# An antibody Fv at the surface of a TfoX/Sxy family protein

The target, a TfoX/Sxy family protein: MGDLVKLPNIGKKIEEQLEQVGVETPAELAKLGSRKVFERIMTIDETSCINKLYALEGAILGMRWHDLPENEKMALKEYYLSLK

The starting antibody Fv: VH: QVQLQESGPGLVKPSETLSLTCTVSGGSVSEGGYHWGWIRQPPGKGLEWIGSILFSGYTFYNPSLKSRVTISVDTSKNQFSLKMNSMTAADTAVYYCARAQMVLGEEAGGRAQFPIDYWGQGTLVTVSS VL: QSALTQPPSVSGAPGQRVAISCTGSSANIGSGNSVHWYQQLPRTAPKLLIYGNSKRPSGVPDRFSGSQSGTSASLVITGLQPEDEADYFCQSFDYSLMAFVFGTGTKVTVL

This is the structural model for those sequences.
Amino acid sequence: MGDLVKLPNIGKKIEEQLEQVGVETPAELAKLGSRKVFERIMTIDETSCINKLYALEGAILGMRWHDLPENEKMALKEYYLSLK
Amino acid sequence: QVQLQESGPGLVKPSETLSLTCTVSGGSVSEGGYHWGWIRQPPGKGLEWIGSILFSGYTFYNPSLKSRVTISVDTSKNQFSLKMNSMTAADTAVYYCARAQMVLGEEAGGRAQFPIDYWGQGTLVTVSS
Amino acid sequence: QSALTQPPSVSGAPGQRVAISCTGSSANIGSGNSVHWYQQLPRTAPKLLIYGNSKRPSGVPDRFSGSQSGTSASLVITGLQPEDEADYFCQSFDYSLMAFVFGTGTKVTVL
Repeated sequence: MGDLVKLPNIGKKIEEQLEQVGVETPAELAKLGSRKVFERIMTIDETSCINKLYALEGAILGMRWHDLPENEKMALKEYYLSLK
Repeated sequence: QVQLQESGPGLVKPSETLSLTCTVSGGSVSEGGYHWGWIRQPPGKGLEWIGSILFSGYTFYNPSLKSRVTISVDTSKNQFSLKMNSMTAADTAVYYCARAQMVLGEEAGGRAQFPIDYWGQGTLVTVSS
Repeated sequence: QSALTQPPSVSGAPGQRVAISCTGSSANIGSGNSVHWYQQLPRTAPKLLIYGNSKRPSGVPDRFSGSQSGTSASLVITGLQPEDEADYFCQSFDYSLMAFVFGTGTKVTVL
């Protein structure tokens, strides 16, 4: 079955959080997108930081989150700051 | 033992803003793993969730009410609050504050859920001219 | 707005069994989403009765039981007592709506 830990940036803890909020496959993660999935994870882990949002986006795009283009990181950061 | 107590006016004029505060004792609004929420019940009717707030300040709102609701937390007073704009007679209800505890899903495919383990006493808010 | 569907009322004589259904969708009941139940005695706040489909908090008698199948949940009261006369609500969290969703409520009458 699709296995989230096979994606970049996704370790066991993030996989468990994804499953707890109803995201069980890479296809589901990609369909919902990093922003909606990050908001779901916030319902169970209010300590989630911007790096987790970057990790989710990188996982969808198939790259390490450090390698995300700077303009995409800035857009995600702007979104992250708007959630509070 | 955690206790929640609503405070605020019992009468609000149409078009004005409702402001309620929930005071928490025997526990802390700063504890992680909880949603601090507001629920209302029109007389003789069912329960409607208004919204909830996490210790971090992140909020979740009923989509049908979101445009006129603001929930906030004041950790220094151990309180959280509800403001609801543009009140009408349809908003007459008993308003409850509440704490929901995160409960993780136990089996493969299980999802986290948020049973409400403590309820305030409720306060009747009447919207009347 | 979405609500979980419950029958408006059920009744039974003392000692009998009553069951209350709670019907939703795959977004809020089943598919890993558990259901919680509340008892609301007349003129009082609701009280948590069952959580996680079937678990009883301390102090809740074992004549209250819960189950879930498909997109429906059920609360069963056996050995019905006069003090069980109350309103009962189911509830879950819907991740698609990002919302707490309550059932429409069921009044239990003890004959």

The site ran from the target's Gln20 and its neighbors to the helical stretch Glu39–Ile44 and the loop residue Glu46. Antibody residues are marked HC (heavy chain) or LC (light chain) and numbered sequentially along each chain; unmarked residues are the target's. All structures and changes in binding were predicted, not measured. Each design was built from, and compared with, the best so far, called the baseline.

## HC CDR3 and its neighbors

The first design put tyrosine in place of HC Gly105, whose backbone hydrogen-bonded to Gln20, and asparagine in place of HC Gly109, which grazed Glu24. It was predicted to bind far worse than the baseline. No reliable pose emerged; the loop may have needed glycine's small size or flexibility at one of these positions.

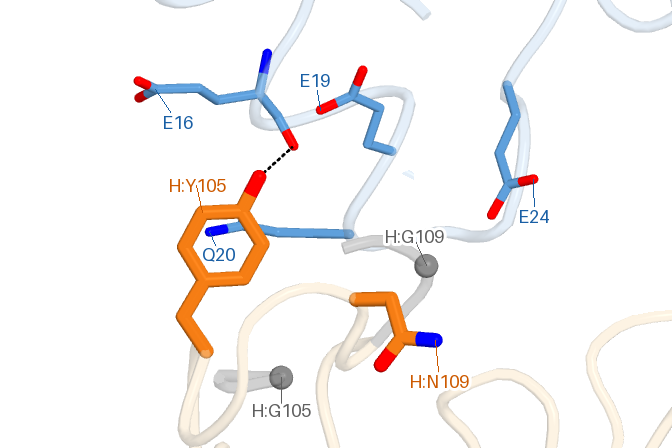
HC Tyr105 and HC Asn109 near Glu16, Glu19, Gln20 and Glu24, with old side chains gray, new ones orange and target residues blue. The close-ups each come from a single predicted structure, whose polar contacts are dashed; a bond that most other predictions lack is treated as absent in the text.

Next came methionine in place of HC Leu104, which lay against Gln20, and leucine in place of HC Gly109. This design, too, was expected to bind far worse. Its pose was uncertain, and the replacement of HC Gly109, common to both designs, was a possible cause.

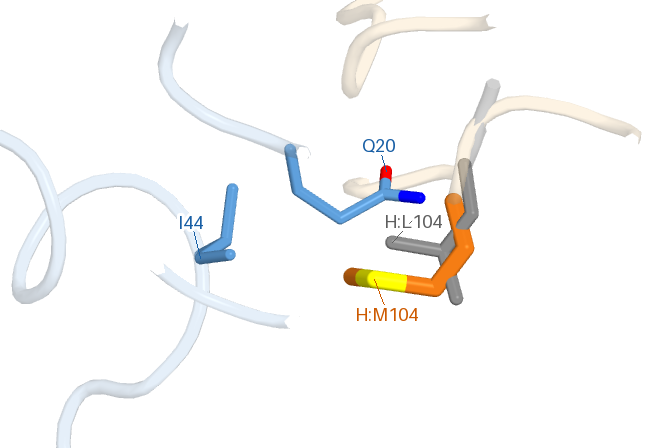
Methionine in place of HC Leu104, with Gln20 and Ile44.

Arginine in place of HC Gly110, which brushed Glu19 and Gln20, was paired with phenylalanine in place of LC Tyr95, which rested on Val21 and Arg40. The predicted result was a gain in binding, and this became the baseline. HC Arg110 formed a salt bridge with Glu19, and HC Arg111 gained one with Glu24. LC Phe95 kept the packing and added a backbone hydrogen bond to Arg40. Charge pairing on this acidic patch plausibly helped, though neither substitution was tested alone.

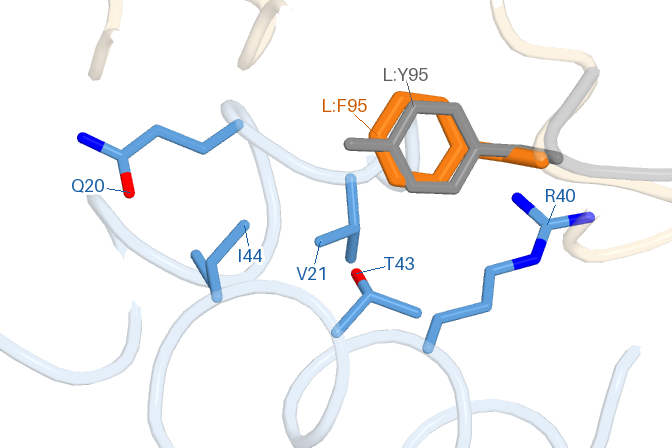
Phenylalanine in place of LC Tyr95, with Gln20, Val21, Arg40, Thr43 and Ile44.

## Around Met42, Thr43 and Glu46

The fourth design had aspartate in place of HC Gly32, which skimmed Glu46; arginine in place of HC Tyr58, which packed against Met42, Leu83 and Lys84; and serine in place of HC Arg110, the partner of Glu19. The predicted advantage lay heavily with the baseline. No pose was dependable, but the design had removed a salt bridge and risked like-charge repulsion at both Glu46 and Lys84.

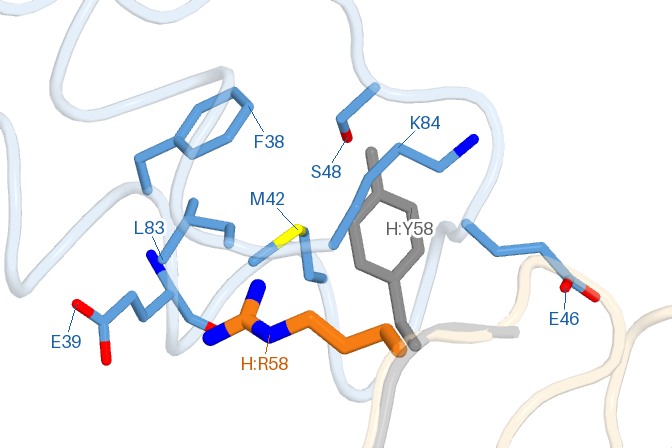
Arginine in place of HC Tyr58, overlaid on the baseline pose near Met42, Leu83 and Lys84.

Alanine in place of HC Leu54 and tyrosine in place of HC Phe55 altered two residues lying against Glu46, while glutamate in place of LC Phe95 altered the ring on Val21 and Arg40. Together they yielded a far looser predicted binder. It had no convincing pose. Lost nonpolar surface and a charge beside Val21 were both possible reasons.

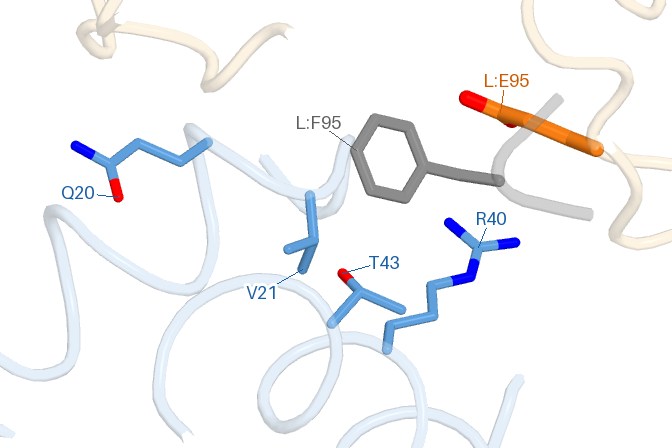
Glutamate in place of LC Phe95, overlaid on the baseline pose near Val21 and Arg40.

Glutamine in place of HC Phe55, against Glu46, came with serine in place of HC Phe114, which covered Thr43 and Ile44. With these, the complex was expected to be much less stable. HC Gln55 still packed against Glu46 and hydrogen-bonded to it, but HC Ser114 made no lasting contact. Uncovering Thr43 and Ile44 seemed the likelier cost.

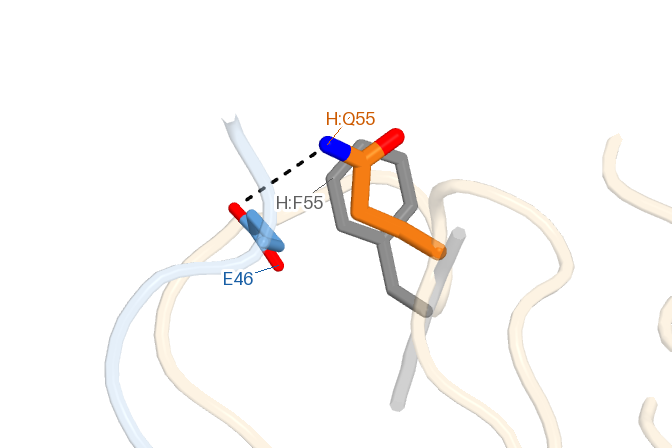
Glutamine in place of HC Phe55, with Glu46.

Aspartate in place of HC Gly32, beside Glu46, returned with tryptophan in place of HC Phe60, which sat on Met42 and Thr43. Against the baseline, predicted binding was far worse. The pose was unresolved; the acid may have repelled Glu46, or the larger ring may have crowded the helix.

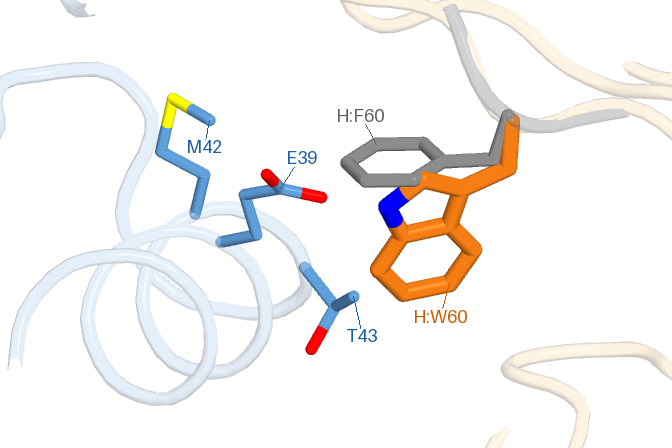
Tryptophan in place of HC Phe60, overlaid on the baseline pose near Glu39, Met42 and Thr43.

The eighth design combined arginine in place of HC Tyr58, the ring on Met42, Leu83 and Lys84, with tyrosine in place of LC Phe95, on Val21 and Arg40. The model suggested much weaker binding. HC Arg58 kept Met42 and hydrogen-bonded to the Lys84 backbone but no longer packed on Leu83, while LC Tyr95 lacked the backbone bond to Arg40. A flexible, charged side chain probably covered the nonpolar patch less well than a ring.

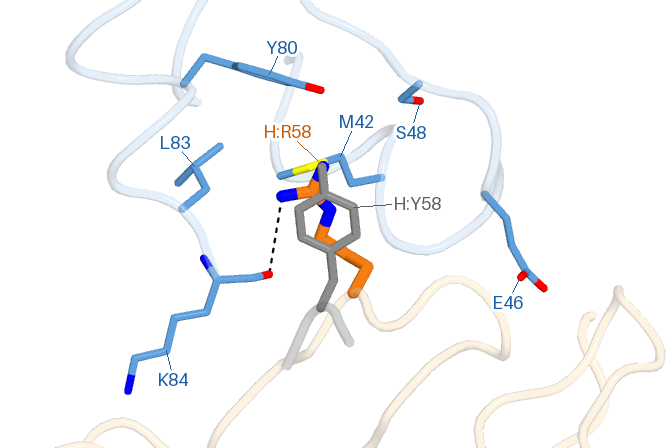
Arginine in place of HC Tyr58, with Met42, Tyr80, Leu83 and Lys84.

Threonine in place of HC His35, which hydrogen-bonded to the Thr43 backbone, accompanied valine in place of HC Tyr58, on the same Met42 patch. The computed outcome was a large loss in binding. HC Thr35 had no stable contact, HC Val58 only grazed Met42 and Leu83, and three phenylalanines elsewhere lost some packing. Both new side chains were apparently too short.

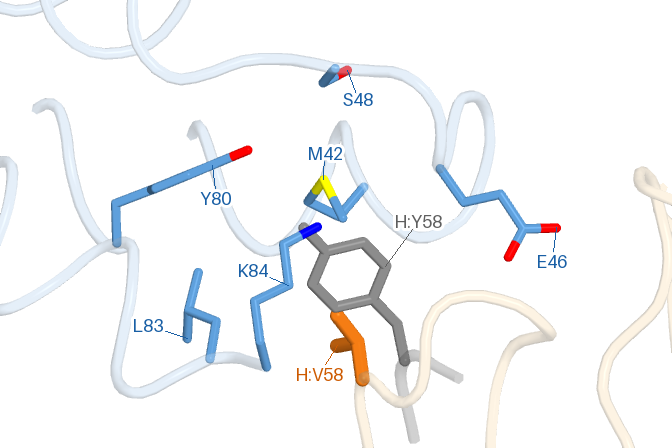
Valine in place of HC Tyr58, with Met42, Tyr80, Leu83 and Lys84.

## Along the Glu39 helix and its flanks

The tenth design had lysine in place of HC Leu104, which touched Gln20 and Ile44, and leucine in place of LC Met98, which lay on Glu39, Arg40 and Thr43. The predicted advantage went to the variant, which became the baseline. HC Lys104 only brushed Gln20, LC Leu98 kept Glu39 and Arg40, and the hydrogen bonds around Glu46 rearranged. These contacts did not explain the gain, although lysine may have suited the nearby glutamates.

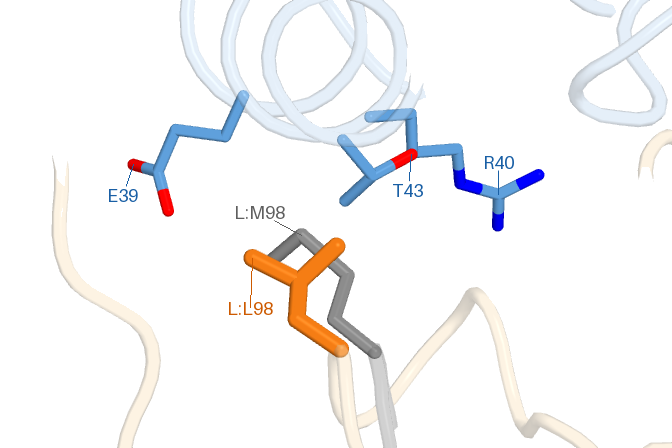
Leucine in place of LC Met98, with Glu39, Arg40 and Thr43.

Three substitutions followed: serine in place of HC Phe55, against Glu46; tyrosine in place of HC Phe60, on Met42 and Thr43; and arginine in place of HC Ala108, which had no regular contact. They yielded a tighter predicted binder, and all were carried forward. HC Ser55 barely reached Glu46, and HC Arg108 found no steady partner. HC Tyr60 kept its packing and hydrogen-bonded to the backbones of Glu39 and Thr43, making its hydroxyl a plausible, though not isolated, contributor.

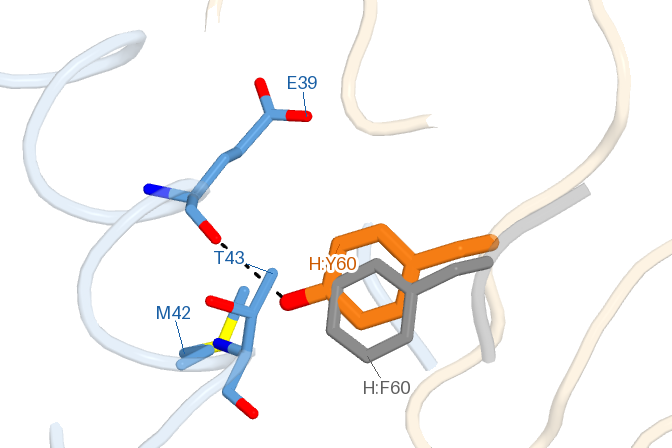
Tyrosine in place of HC Phe60, with Glu39, Met42 and Thr43.

In this baseline, HC Tyr58 hydrogen-bonded to Tyr80 and the Ser48 backbone. Phenylalanine in its place was paired with valine in place of LC Leu98, on Glu39 and Arg40. The resulting complex was expected to be less stable. HC Phe58 preserved the packing but neither hydrogen bond, and LC Val98 lost Arg40. Either trimming could have been responsible.

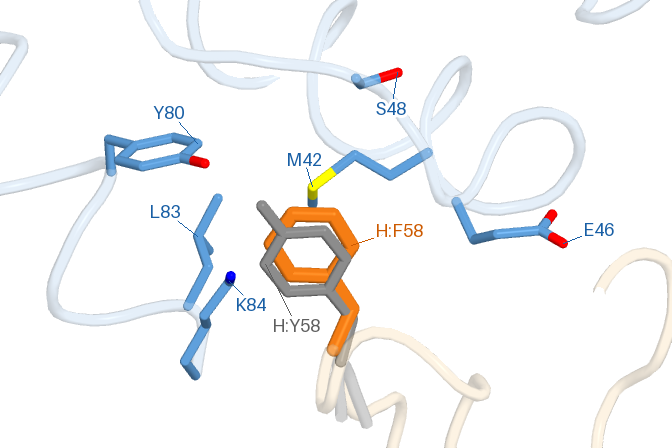
Phenylalanine in place of HC Tyr58, with Met42, Ser48, Tyr80, Leu83 and Lys84.

## LC CDR3 and the HC loops

Leucine in place of HC Gly109, near Glu24, joined tryptophan in place of LC Phe95, on Val21 and Arg40, and serine in place of LC Leu98, on Glu39 and Arg40. Compared with the baseline, this was predicted to bind far worse. LC Trp95 retained its contacts, but HC Leu109 made no steady ones and LC Ser98 only skimmed Lys36 and Arg40. Lost packing or a less flexible loop may have been to blame.

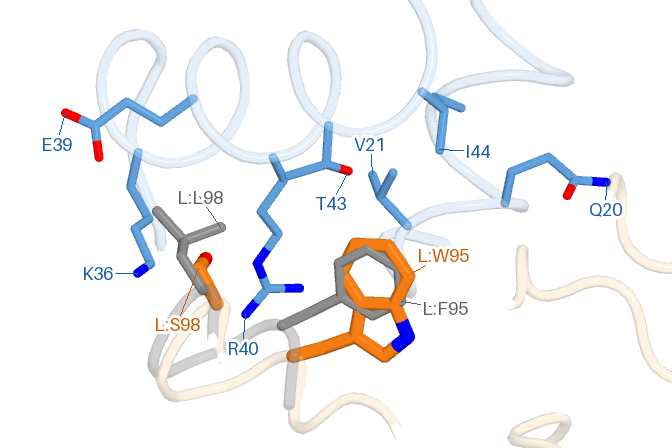
LC Trp95 and LC Ser98, with Val21, Lys36, Glu39, Arg40 and Thr43.

Tryptophan in place of LC Phe95, on Val21 and Arg40, was then tried with tyrosine in place of HC Gly32, at the edge of Glu46. The model suggested weaker binding. LC Trp95 again kept its contacts, and HC Tyr32 packed against Glu46 and Thr47. Although HC Ser55 and HC Ser56 gained hydrogen bonds to Glu46, HC Gly33 lost its own and HC Tyr58 lost its bond to Tyr80. The added bulk may have displaced neighboring residues.

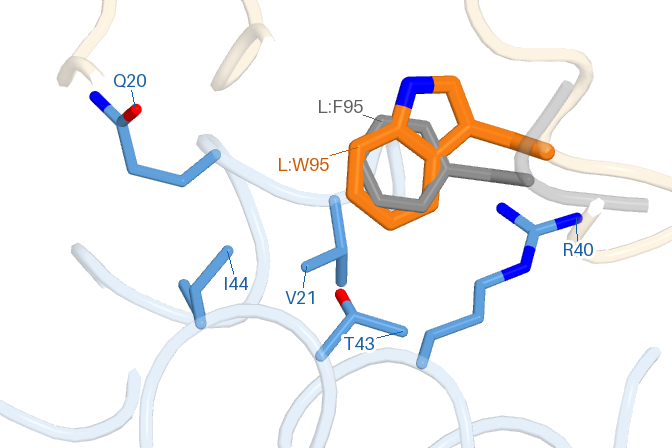
Tryptophan in place of LC Phe95, with Val21, Arg40, Thr43 and Ile44.

Proline in place of HC Gly33, whose backbone bonded to Glu46, came with glycine in place of HC Ser56, against Glu46, and arginine in place of LC Leu98, on Glu39 and Arg40. The predicted outcome was a large loss in binding. No trustworthy pose was found. Proline cannot donate a backbone hydrogen bond, and the arginine may have repelled Arg40.

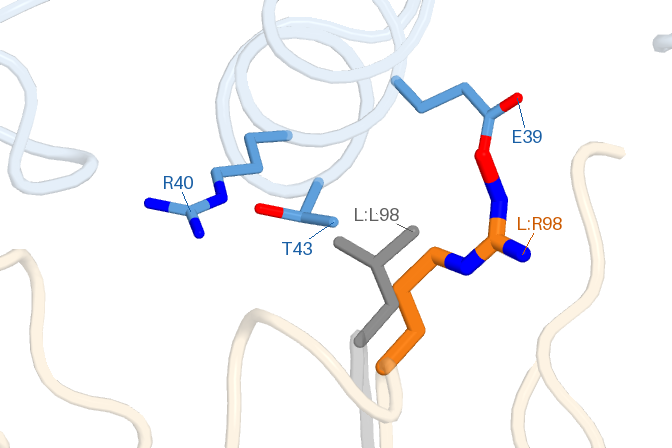
Arginine in place of LC Leu98, with Glu39, Arg40 and Thr43.

## The whole interface

The eleventh design was the best overall, predicted to bind far better than the starting Fv: VH: QVQLQESGPGLVKPSETLSLTCTVSGGSVSEGGYHWGWIRQPPGKGLEWIGSILSSGYTYYNPSLKSRVTISVDTSKNQFSLKMNSMTAADTAVYYCARAQMVKGEERGRRAQFPIDYWGQGTLVTVSS VL: QSALTQPPSVSGAPGQRVAISCTGSSANIGSGNSVHWYQQLPRTAPKLLIYGNSKRPSGVPDRFSGSQSGTSASLVITGLQPEDEADYFCQSFDFSLLAFVFGTGTKVTVL

It carried HC Ser55, HC Tyr60, HC Lys104, HC Arg108, HC Arg110, LC Phe95 and LC Leu98. In its confidently modelled interface, HC Lys104 formed a salt bridge with Glu16 and HC Arg111 with Glu24, although the HC Arg110 bridge to Glu19 no longer appeared.

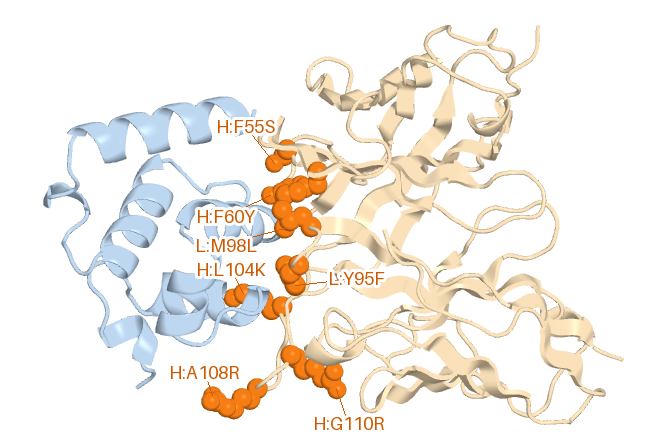
The final complex, with the target pale blue, the binder pale orange and side chains that differ from the start as orange spheres.

Because substitutions always came in groups, preferences at single positions remained inferences. The predictions favored aromatic cover for the target's Met42, Thr43 and Ile44: HC Phe114 for packing, and HC Tyr58 and HC Tyr60 for packing plus hydrogen bonds, with HC His35 reaching the Thr43 backbone. Around Val21, Glu39 and Arg40 they favored nonpolar side chains, LC Phe95 and LC Leu98. Facing the acidic patch of Glu16, Glu19 and Glu24, they favored positive charges in HC CDR3.

They disfavored designs that shortened the central side chains, removed the HC Tyr58 hydroxyl, or risked like charges beside Glu46 or Arg40. Every design that replaced HC Gly32, HC Gly33, HC Gly105 or HC Gly109 was also predicted to bind worse, so those glycines appeared best left in place.